Researcher: Which surface of the target, the competence protein ComFB from Negativicutes, does the binder cover?

Modeller: A mostly helical face, where exposed leucine, valine, isoleucine and tyrosine side chains lie among charged residues. All structures and binding effects here come from computation, not from laboratory measurement.

Researcher: The target sequence is: MKIKNSMEDFVFSKINAILAEYGDVCKCEKCRTDIALLALNHLPPHYVCSDKGDTLTRLNLYQPENEVDMIREIAKAVEIVSVNPHHS

The starting binder, a 93-residue minibinder, is: MSSSSSSSRTDDVIEIYISITKNEKRMKKNTKKTKKLLKEFKKRGGKGRYRRIKRLIQQSKRKSREILRRARKLLENSGGESYDELIKLLKKL

Computed backbone of the complex, before any changes:
């Protein structure tokens, strides 16, 4: 049995599109990871254990309020990480 | 009673189809709520942040509508045979 948080894949799938709106910020793997971690820590988790459960959870999370909150938290995380990036 | 060869994948496809339909209805019904939340962002975060977030939301809704359209077409063309492709496609939401 493998448990995962559906928000992880959801956040990862949206980060690239959101970073593209910030033309002057670092987009390296370390910064993407820092952004994802910060955003996930401000979003409720949704644990699933199957591809079907993950898919149904994603379909349910696609409500305007949830989508807006998720995009807001990722955008906030981009702005925070871009001020003090942790990469060599 | 039932010969029950148990097409559990077929049942899964039907459940996903019902969920797609519910999601499509939610997207249509919730446009007013999106506007209300965006106005709150404009008041708190200023006009530049509002425009960026609004653009991101519009992009996400457009992509999701296309993904859902493709998923429905897969279901109508293939029934249960495209379960793995259906799951793969829907993970792009």
């Amino acid at each position: 049995m493998k448990i995962k948080n559906s928000m992880e894949d959801f956040v990862f799938s949206k980060i690239n599109a959101i970073l593209a709106e910030y033309g002057d910020v670092c987009k390296c793997e370390k910064c993407r990871t820092d952004i994802a971690l910060l955003a996930l820590n401000h979003l409720p988790p949704h644990y699933v254990c199957s591809d079907k459960g993950d898919t149904l959870t994603r379909l349910n999370l696609y409500q305007p309020e949830n989508e807006v909150d998720m995009i807001r938290e990722i955008a906030k995380a981009v702005e925070i990480v871009s001020v003090n990036p942790h990469h060599s | 009673m039932s010969s029950s060869s148990s097409s559990s994948r077929t049942d899964d496809v039907i459940e996903i189809y019902i969920s797609i339909t519910k999601n499509e209805k939610r997207m249509k019904k919730n446009t007013k709520k999106t506007k209300k939340l965006l106005k709150e962002f404009k008041k708190r975060g200023g006009k530049g942040r509002y425009r960026r977030i609004k653009r991101l939301i519009q992009q996400s809704k457009r992509k999701s509508r296309e993904i859902l359209r493709r998923a429905r077409k897969l279901l109508e063309n293939s029934g249960g045979e495209s379960y793995d492709e259906l799951i793969k496609l829907l993970k792009k939401l």

Each mutant is compared with the template, the best design so far. Which way does R55K/K61S move binding?

Modeller: Neither way, by prediction, so the template stays. In binder helix 3, Lys55 keeps the positive charge and the salt bridge that Arg55 makes with target Glu21. Lys61 only grazes target Glu67, and serine grazes that residue and Tyr62.

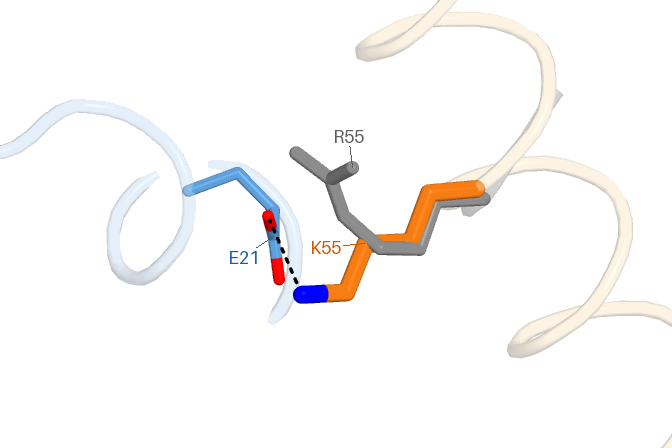
R55K beside target Glu21, with the old side chain gray, the new one orange and target residues blue. The close-ups each come from a single predicted structure, whose polar contacts are dashed; the text counts only contacts that most of the models share.

Researcher: Is D12S expected to keep, gain or lose binding?

Modeller: It is expected to keep it. Asp12, in binder helix 1, forms a salt bridge with target Lys52, whereas uncharged serine just rests against it. New hydrogen bonds from binder Asn30 to target Gln63 and Glu65 may compensate. The edit is not adopted.

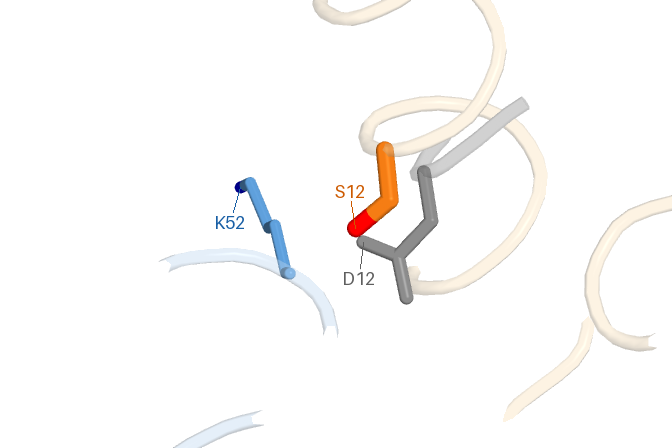
D12S beside target Lys52.

Researcher: Does R49H/R55K enhance affinity over the template?

Modeller: No, predicted affinity is comparable, and the template stands. In binder helix 3, arginine and histidine at 49 both merely brush target Glu79. This time Lys55 loses the salt bridge to target Glu21, while binder Arg26 and Arg44 gain bridges to target Glu65 and Glu79.

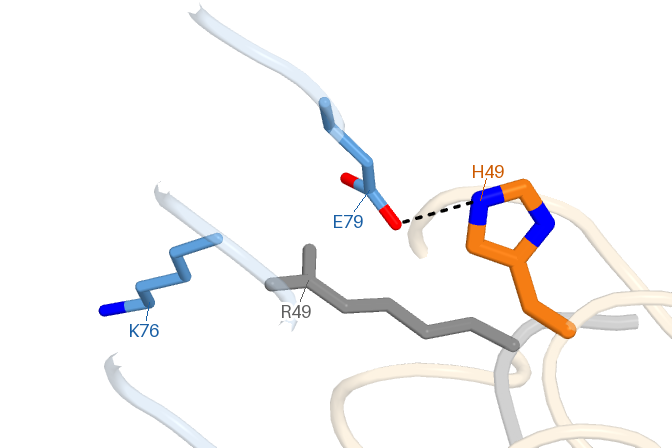
R49H with target Lys76 and Glu79.

Researcher: In which direction does E15D shift binding?

Modeller: No shift is predicted, so Glu15 stays in binder helix 1. The shorter aspartate still pairs with target Lys52 but no longer lies against target Leu56, a contact that seems dispensable.

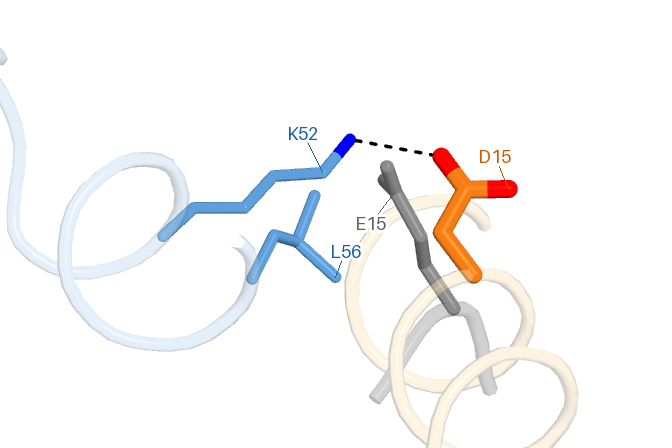
E15D with target Lys52 and Leu56.

Researcher: Should L37R keep, gain or lose binding?

Modeller: The prediction is that it keeps it, leaving the template unchanged. Leu37, in binder helix 2, sits against target Val68. Arginine preserves that contact, plausibly through its hydrocarbon stem, and adds a salt bridge to target Asp69 without net benefit.

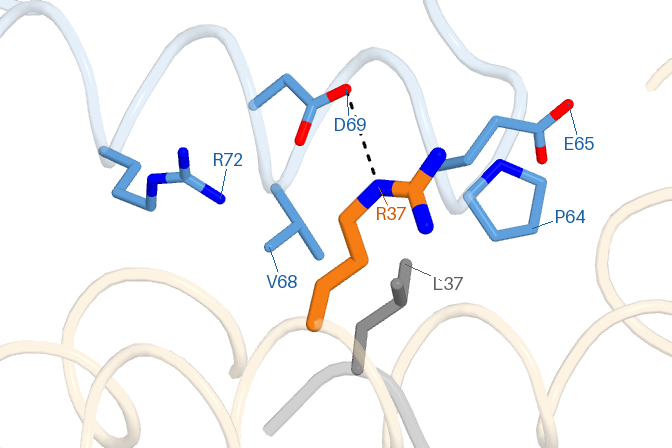
L37R with target Val68, Asp69 and Arg72.

Researcher: Is affinity enhanced with S60N?

Modeller: No, computed affinity is similar, and serine stays. From binder helix 3, Ser60 hydrogen-bonds to target Lys14 and Glu67. Asparagine retains only the Glu67 bond, while binder Ile57 gains contact with target Ile71.

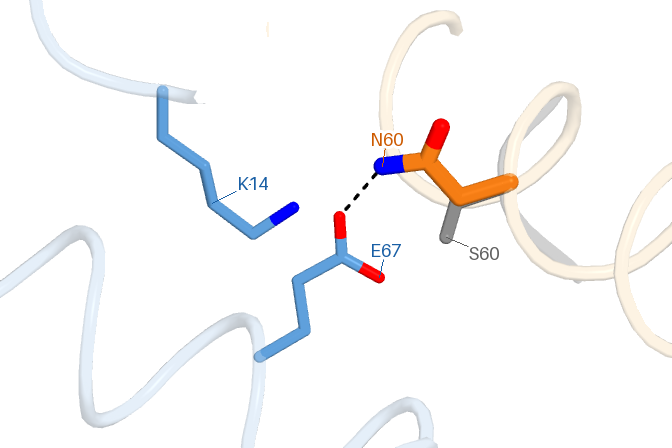
S60N with target Lys14 and Glu67, the old binder overlaid on the new pose.

Researcher: Does binding go up or down with R26N?

Modeller: Neither, in the prediction, so the edit is dropped. Arg26, in binder helix 1, hydrogen-bonds to target Asn60 and leans on Gln63. The shorter asparagine keeps only the Gln63 contact, suggesting that the bond contributes little.

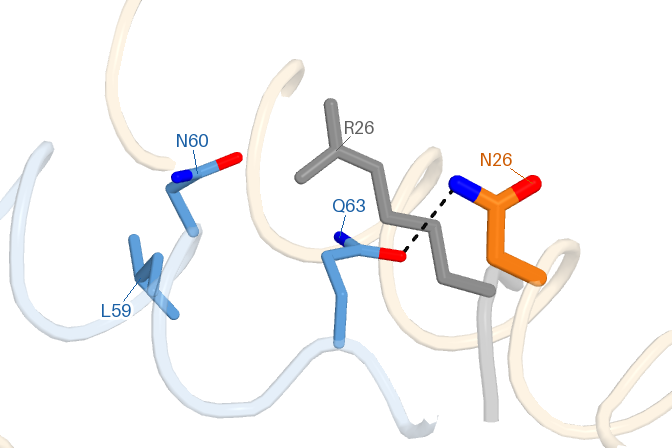
R26N with target Leu59, Asn60 and Gln63.

Researcher: Would I53V/L90V keep, gain or lose binding?

Modeller: It is predicted to keep it, and the template holds. Both binder positions shrink but stay nonpolar. Val53, in helix 3, skims target Ile71 as isoleucine does, and also Ala75. Val90, in helix 4, retains leucine's contact with target Thr55, adds Leu59, and hydrogen-bonds through its backbone to Arg58.

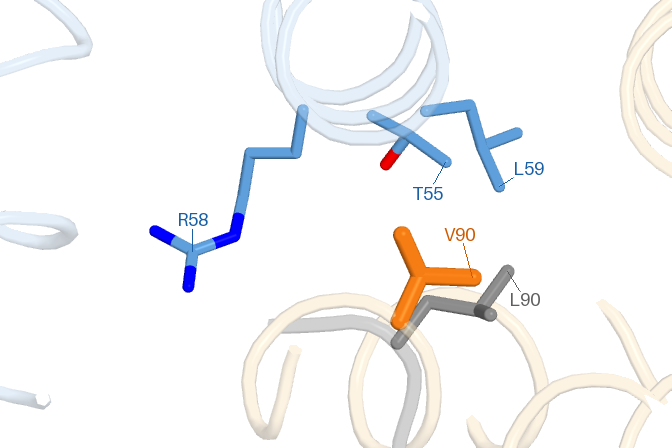
L90V with target Thr55, Arg58 and Leu59.

Researcher: Does R55Q bind more tightly than the template?

Modeller: No, about equally by prediction, so Arg55 remains. Neutral glutamine gives up the salt bridge to target Glu21 and finds no stable partner. Other contacts rearrange, with binder Arg44 pairing with target Glu79, so the lost bridge appears replaceable.

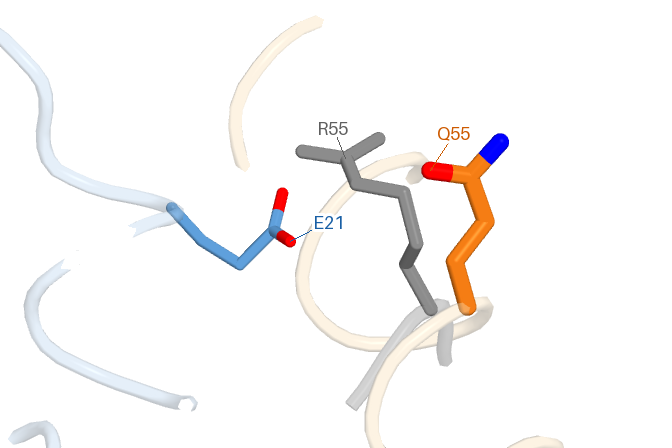
R55Q beside target Glu21.

Researcher: What direction does binding take with R52K/L56I?

Modeller: It stays level in the model, and neither edit is adopted. In binder helix 3, Lys52 lies against target Glu21 and Tyr22 just as arginine does. Ile56, like leucine, meets target Ile18, Glu21 and Ile71. Similar chemistry gives the same contacts.

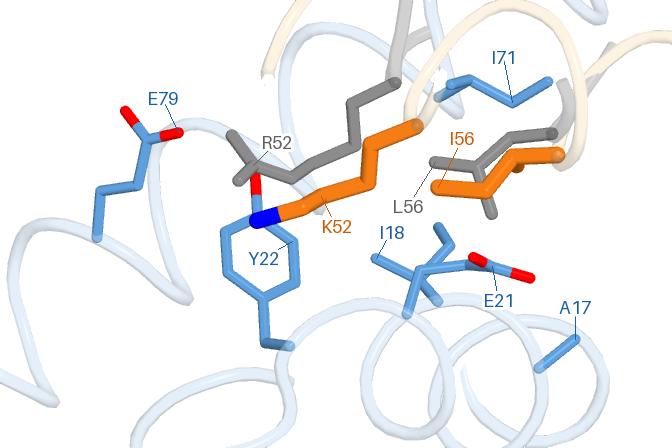
R52K/L56I with target Ile18, Glu21, Tyr22 and Ile71.

Researcher: Is I18S/N30S likely to keep, gain or lose binding?

Modeller: Likely to keep it, the prediction says, so the template is unchanged. Binder position 18, in helix 1, and position 30, in a loop, have no lasting target contact before or after, which may explain the tolerance.

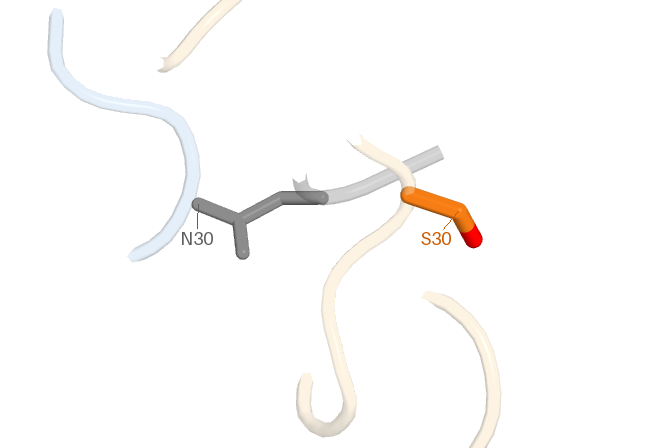
N30S, with the old binder overlaid on the new pose and no target residue near enough to draw.

Researcher: Does N30S/S60H show enhanced affinity?

Modeller: No, modelled affinity is comparable, and both edits are left behind. Binder Ser30 now touches target Pro64. His60 trades serine's hydrogen bonds to target Lys14 and Glu67 for packing against Tyr62, Glu67 and Ile71, apparently an even exchange.

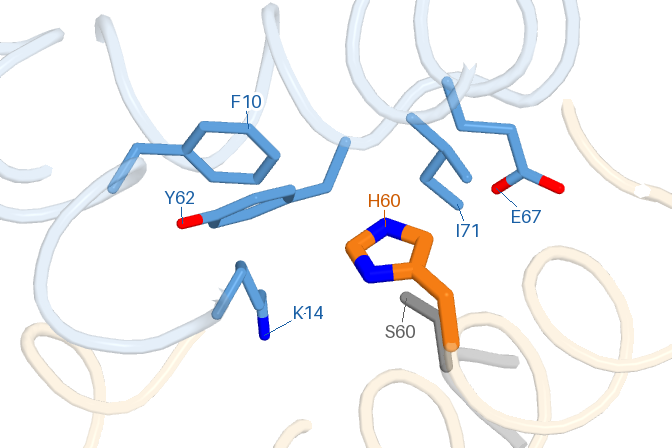
S60H with target Lys14, Tyr62, Glu67 and Ile71.

Researcher: Which way does binding move with R49A/R52Y?

Modeller: Downward: predicted binding deteriorates, and the template stays. Binder helix 3 loses the arginines beside target Glu79 and against Glu21 and Tyr22. Less positive charge near those glutamates, or the bulk of tyrosine, could be responsible. The mutant's pose is too uncertain to show new contacts, and neither edit can be singled out.

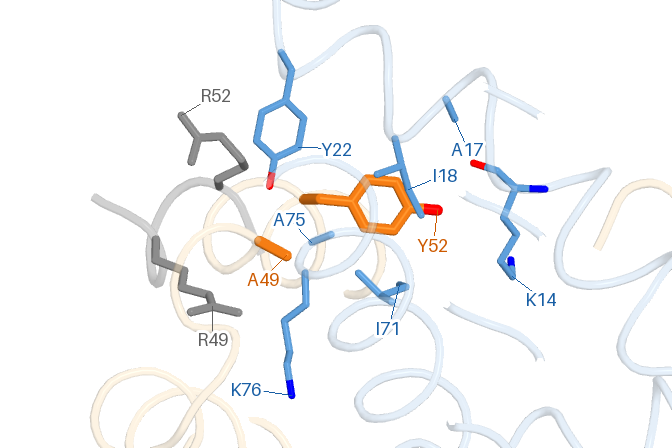
R49A/R52Y overlaid on the template's pose, with target Ile18, Tyr22, Ala75 and Lys76.

Researcher: Is R26Y/L90Q expected to keep, gain or lose binding?

Modeller: It is expected to lose binding, so it is discarded. Binder Tyr26 gives up the bond to target Asn60, but lies along Gln63, Pro64 and Glu65 and hydrogen-bonds to Glu65. Gln90 still meets target Thr55, and its backbone bonds to Arg58 in place of binder Lys91's. These contacts don't explain the loss, though polar glutamine may suit a site that accepts leucine and valine poorly.

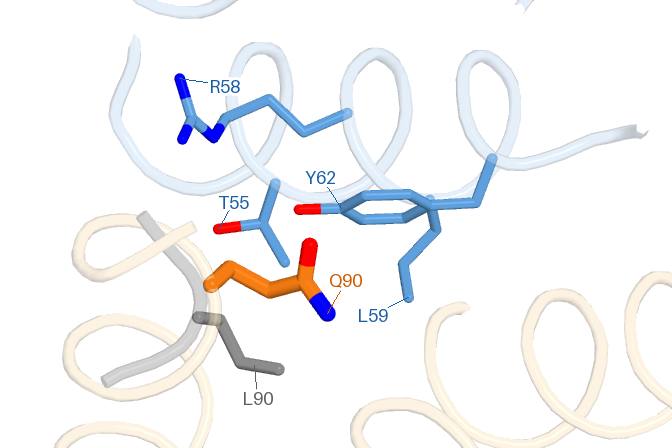
L90Q with target Thr55, Arg58, Leu59 and Tyr62.

Researcher: Does S19L enhance affinity over the template?

Modeller: Yes, predicted affinity is enhanced, and this mutant becomes the template. Ser19, in binder helix 1, hardly reaches target Leu56 and Leu59. Leucine settles against Leu59, as does binder Ile16, while binder Met27 gains contact with target Gln63 and Glu67. Covering an exposed leucine with a nonpolar side chain probably shields it from water.

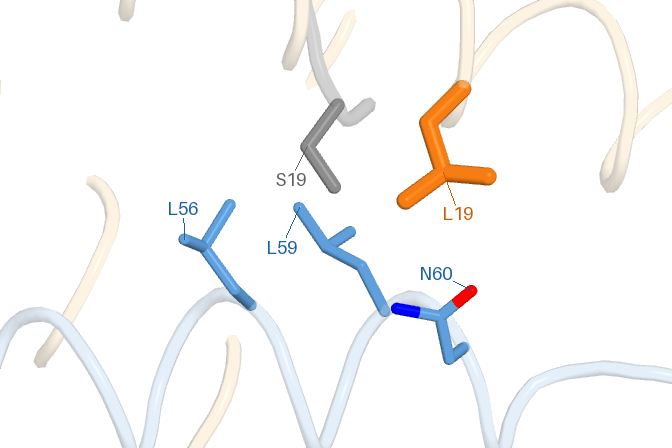
S19L with target Leu56, Leu59 and Asn60.

Researcher: In which direction does K33V/L93Q take binding?

Modeller: Upward: predicted binding improves, and both edits join S19L in the template. In binder helix 2, Lys33 touches target Glu65 and pairs with Asp69. Valine loses that salt bridge but nestles against Pro64, Glu65 and Val68, a partly nonpolar patch. At the binder's C-terminus, Gln93 keeps leucine's contacts with target Phe10 and Tyr62 and adds a hydrogen bond to Glu67. Either edit, or both, could account for the gain.

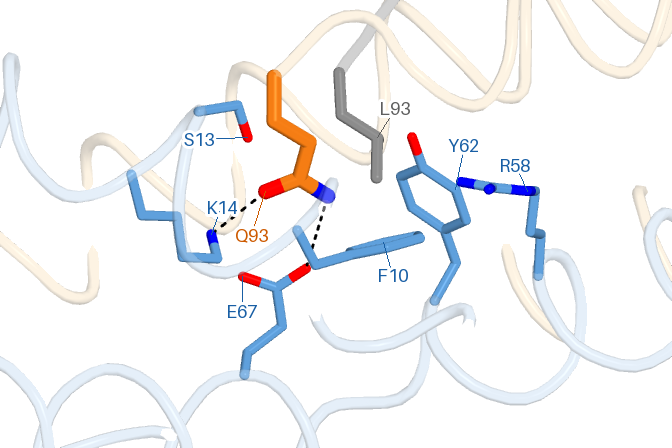
L93Q with target Phe10, Tyr62 and Glu67.

Researcher: Should I57V/L86R keep, gain or lose binding?

Modeller: It is predicted to lose a great deal, so the template stands. Ile57, in binder helix 3, rests on target Ile71, and Leu86, in helix 4, on target Thr55. No reliable pose emerges for the mutant. Valine may leave a gap, or arginine may bring charge into a snug contact, but the effects cannot be separated.

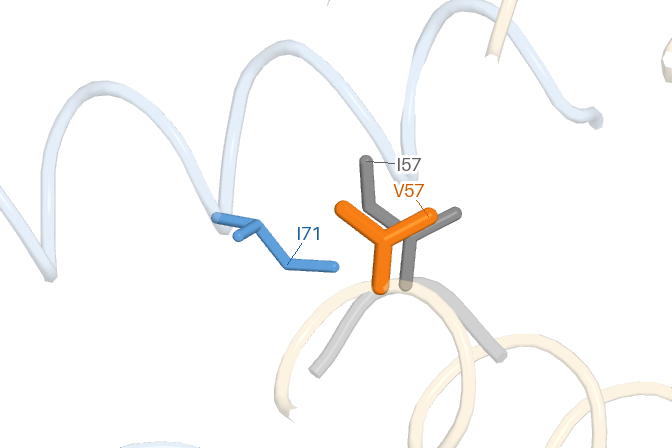
I57V overlaid on the template's pose, beside target Ile71.

Researcher: Is affinity enhanced with I20A/L37A?

Modeller: No, predicted affinity is greatly diminished, and the edits are dropped. Binder Ala20, in helix 1, still touches target Leu59, while Ala37 keeps target Val68 but loses Arg72. The pose shifts, and binder Met27 leaves target Tyr62 and Gln63. Lost bulk may be the cause, which fits the tolerance of long arginine at 37, although neither alanine is isolated.

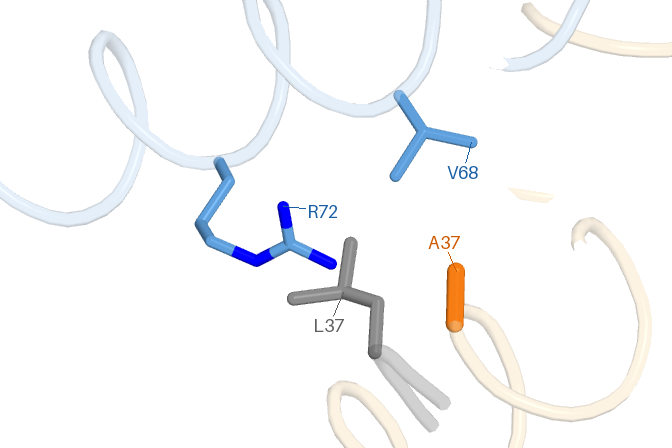
L37A with target Val68 and Arg72.

Researcher: Does binding go up or down with M27Y/L56I?

Modeller: Up: binding improves in the prediction, and the mutant becomes the template. In binder helix 1, Tyr27 keeps methionine's contacts with target Tyr62, Gln63, Pro64 and Glu67, and adds hydrogen bonds to Glu67 and the Gln63 backbone. A ring with a hydroxyl suits this mixed surface. Ile56 meets target Ile18 and Glu21, plus Ile71, which leucine misses in the preceding template. L56I is neutral alongside R52K, hinting that tyrosine matters more, but that comparison uses a different background.

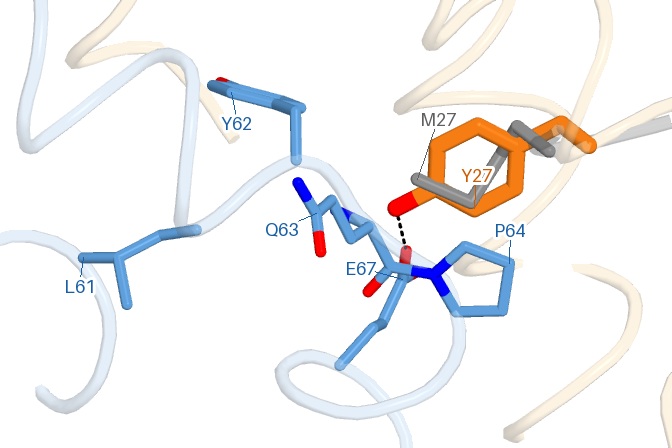
M27Y with target Tyr62, Gln63, Pro64 and Glu67.

Researcher: Which design is best overall?

Modeller: The one carrying S19L/M27Y/K33V/L56I/L93Q. Its predicted binding is far better than the starting design's, and its interface is modelled with confidence.

Its sequence is: MSSSSSSSRTDDVIEIYILITKNEKRYKKNTKVTKKLLKEFKKRGGKGRYRRIKRIIQQSKRKSREILRRARKLLENSGGESYDELIKLLKKQ

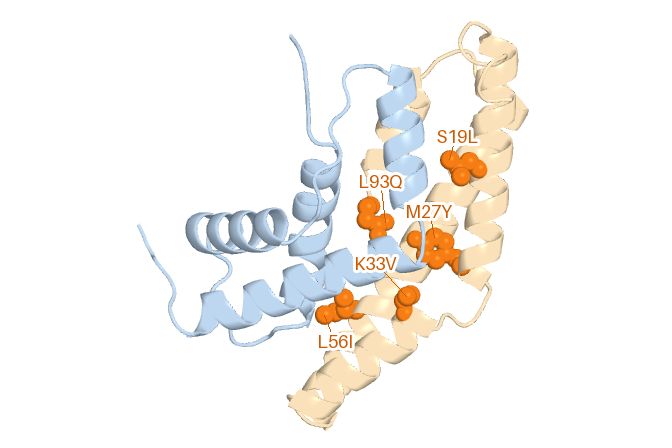
The final complex, with the target pale blue, the binder pale orange and side chains that differ from the start as orange spheres.

Researcher: What does this target want from a binder?

Modeller: The predictions favor nonpolar cover for its exposed hydrophobic residues. Target Leu59 takes binder Ile16, Leu19 and Ile20, with the clearest evidence for leucine at 19. Target Pro64 and Val68 take Val33, with a long side chain at 37 over Val68. Target Ile71 takes isoleucines at 53, 56 and 57, and the surface from Thr55 to Tyr62 takes Leu86 and Leu90.

Around target Tyr62, Gln63 and Glu67, they favor side chains that both pack and hydrogen-bond, such as Tyr27, with Gln93 nearby against target Phe10 and Tyr62. Individual salt bridges from binder positions 12 and 55 look replaceable, and adding one at 37 brings no predicted gain.

The changes to avoid, each seen only as a pair, are shrinking binder positions 20 and 37 to alanine, combining valine at 57 with arginine at 86, combining tyrosine at 26 with glutamine at 90, and replacing the arginines at 49 and 52 with alanine and tyrosine.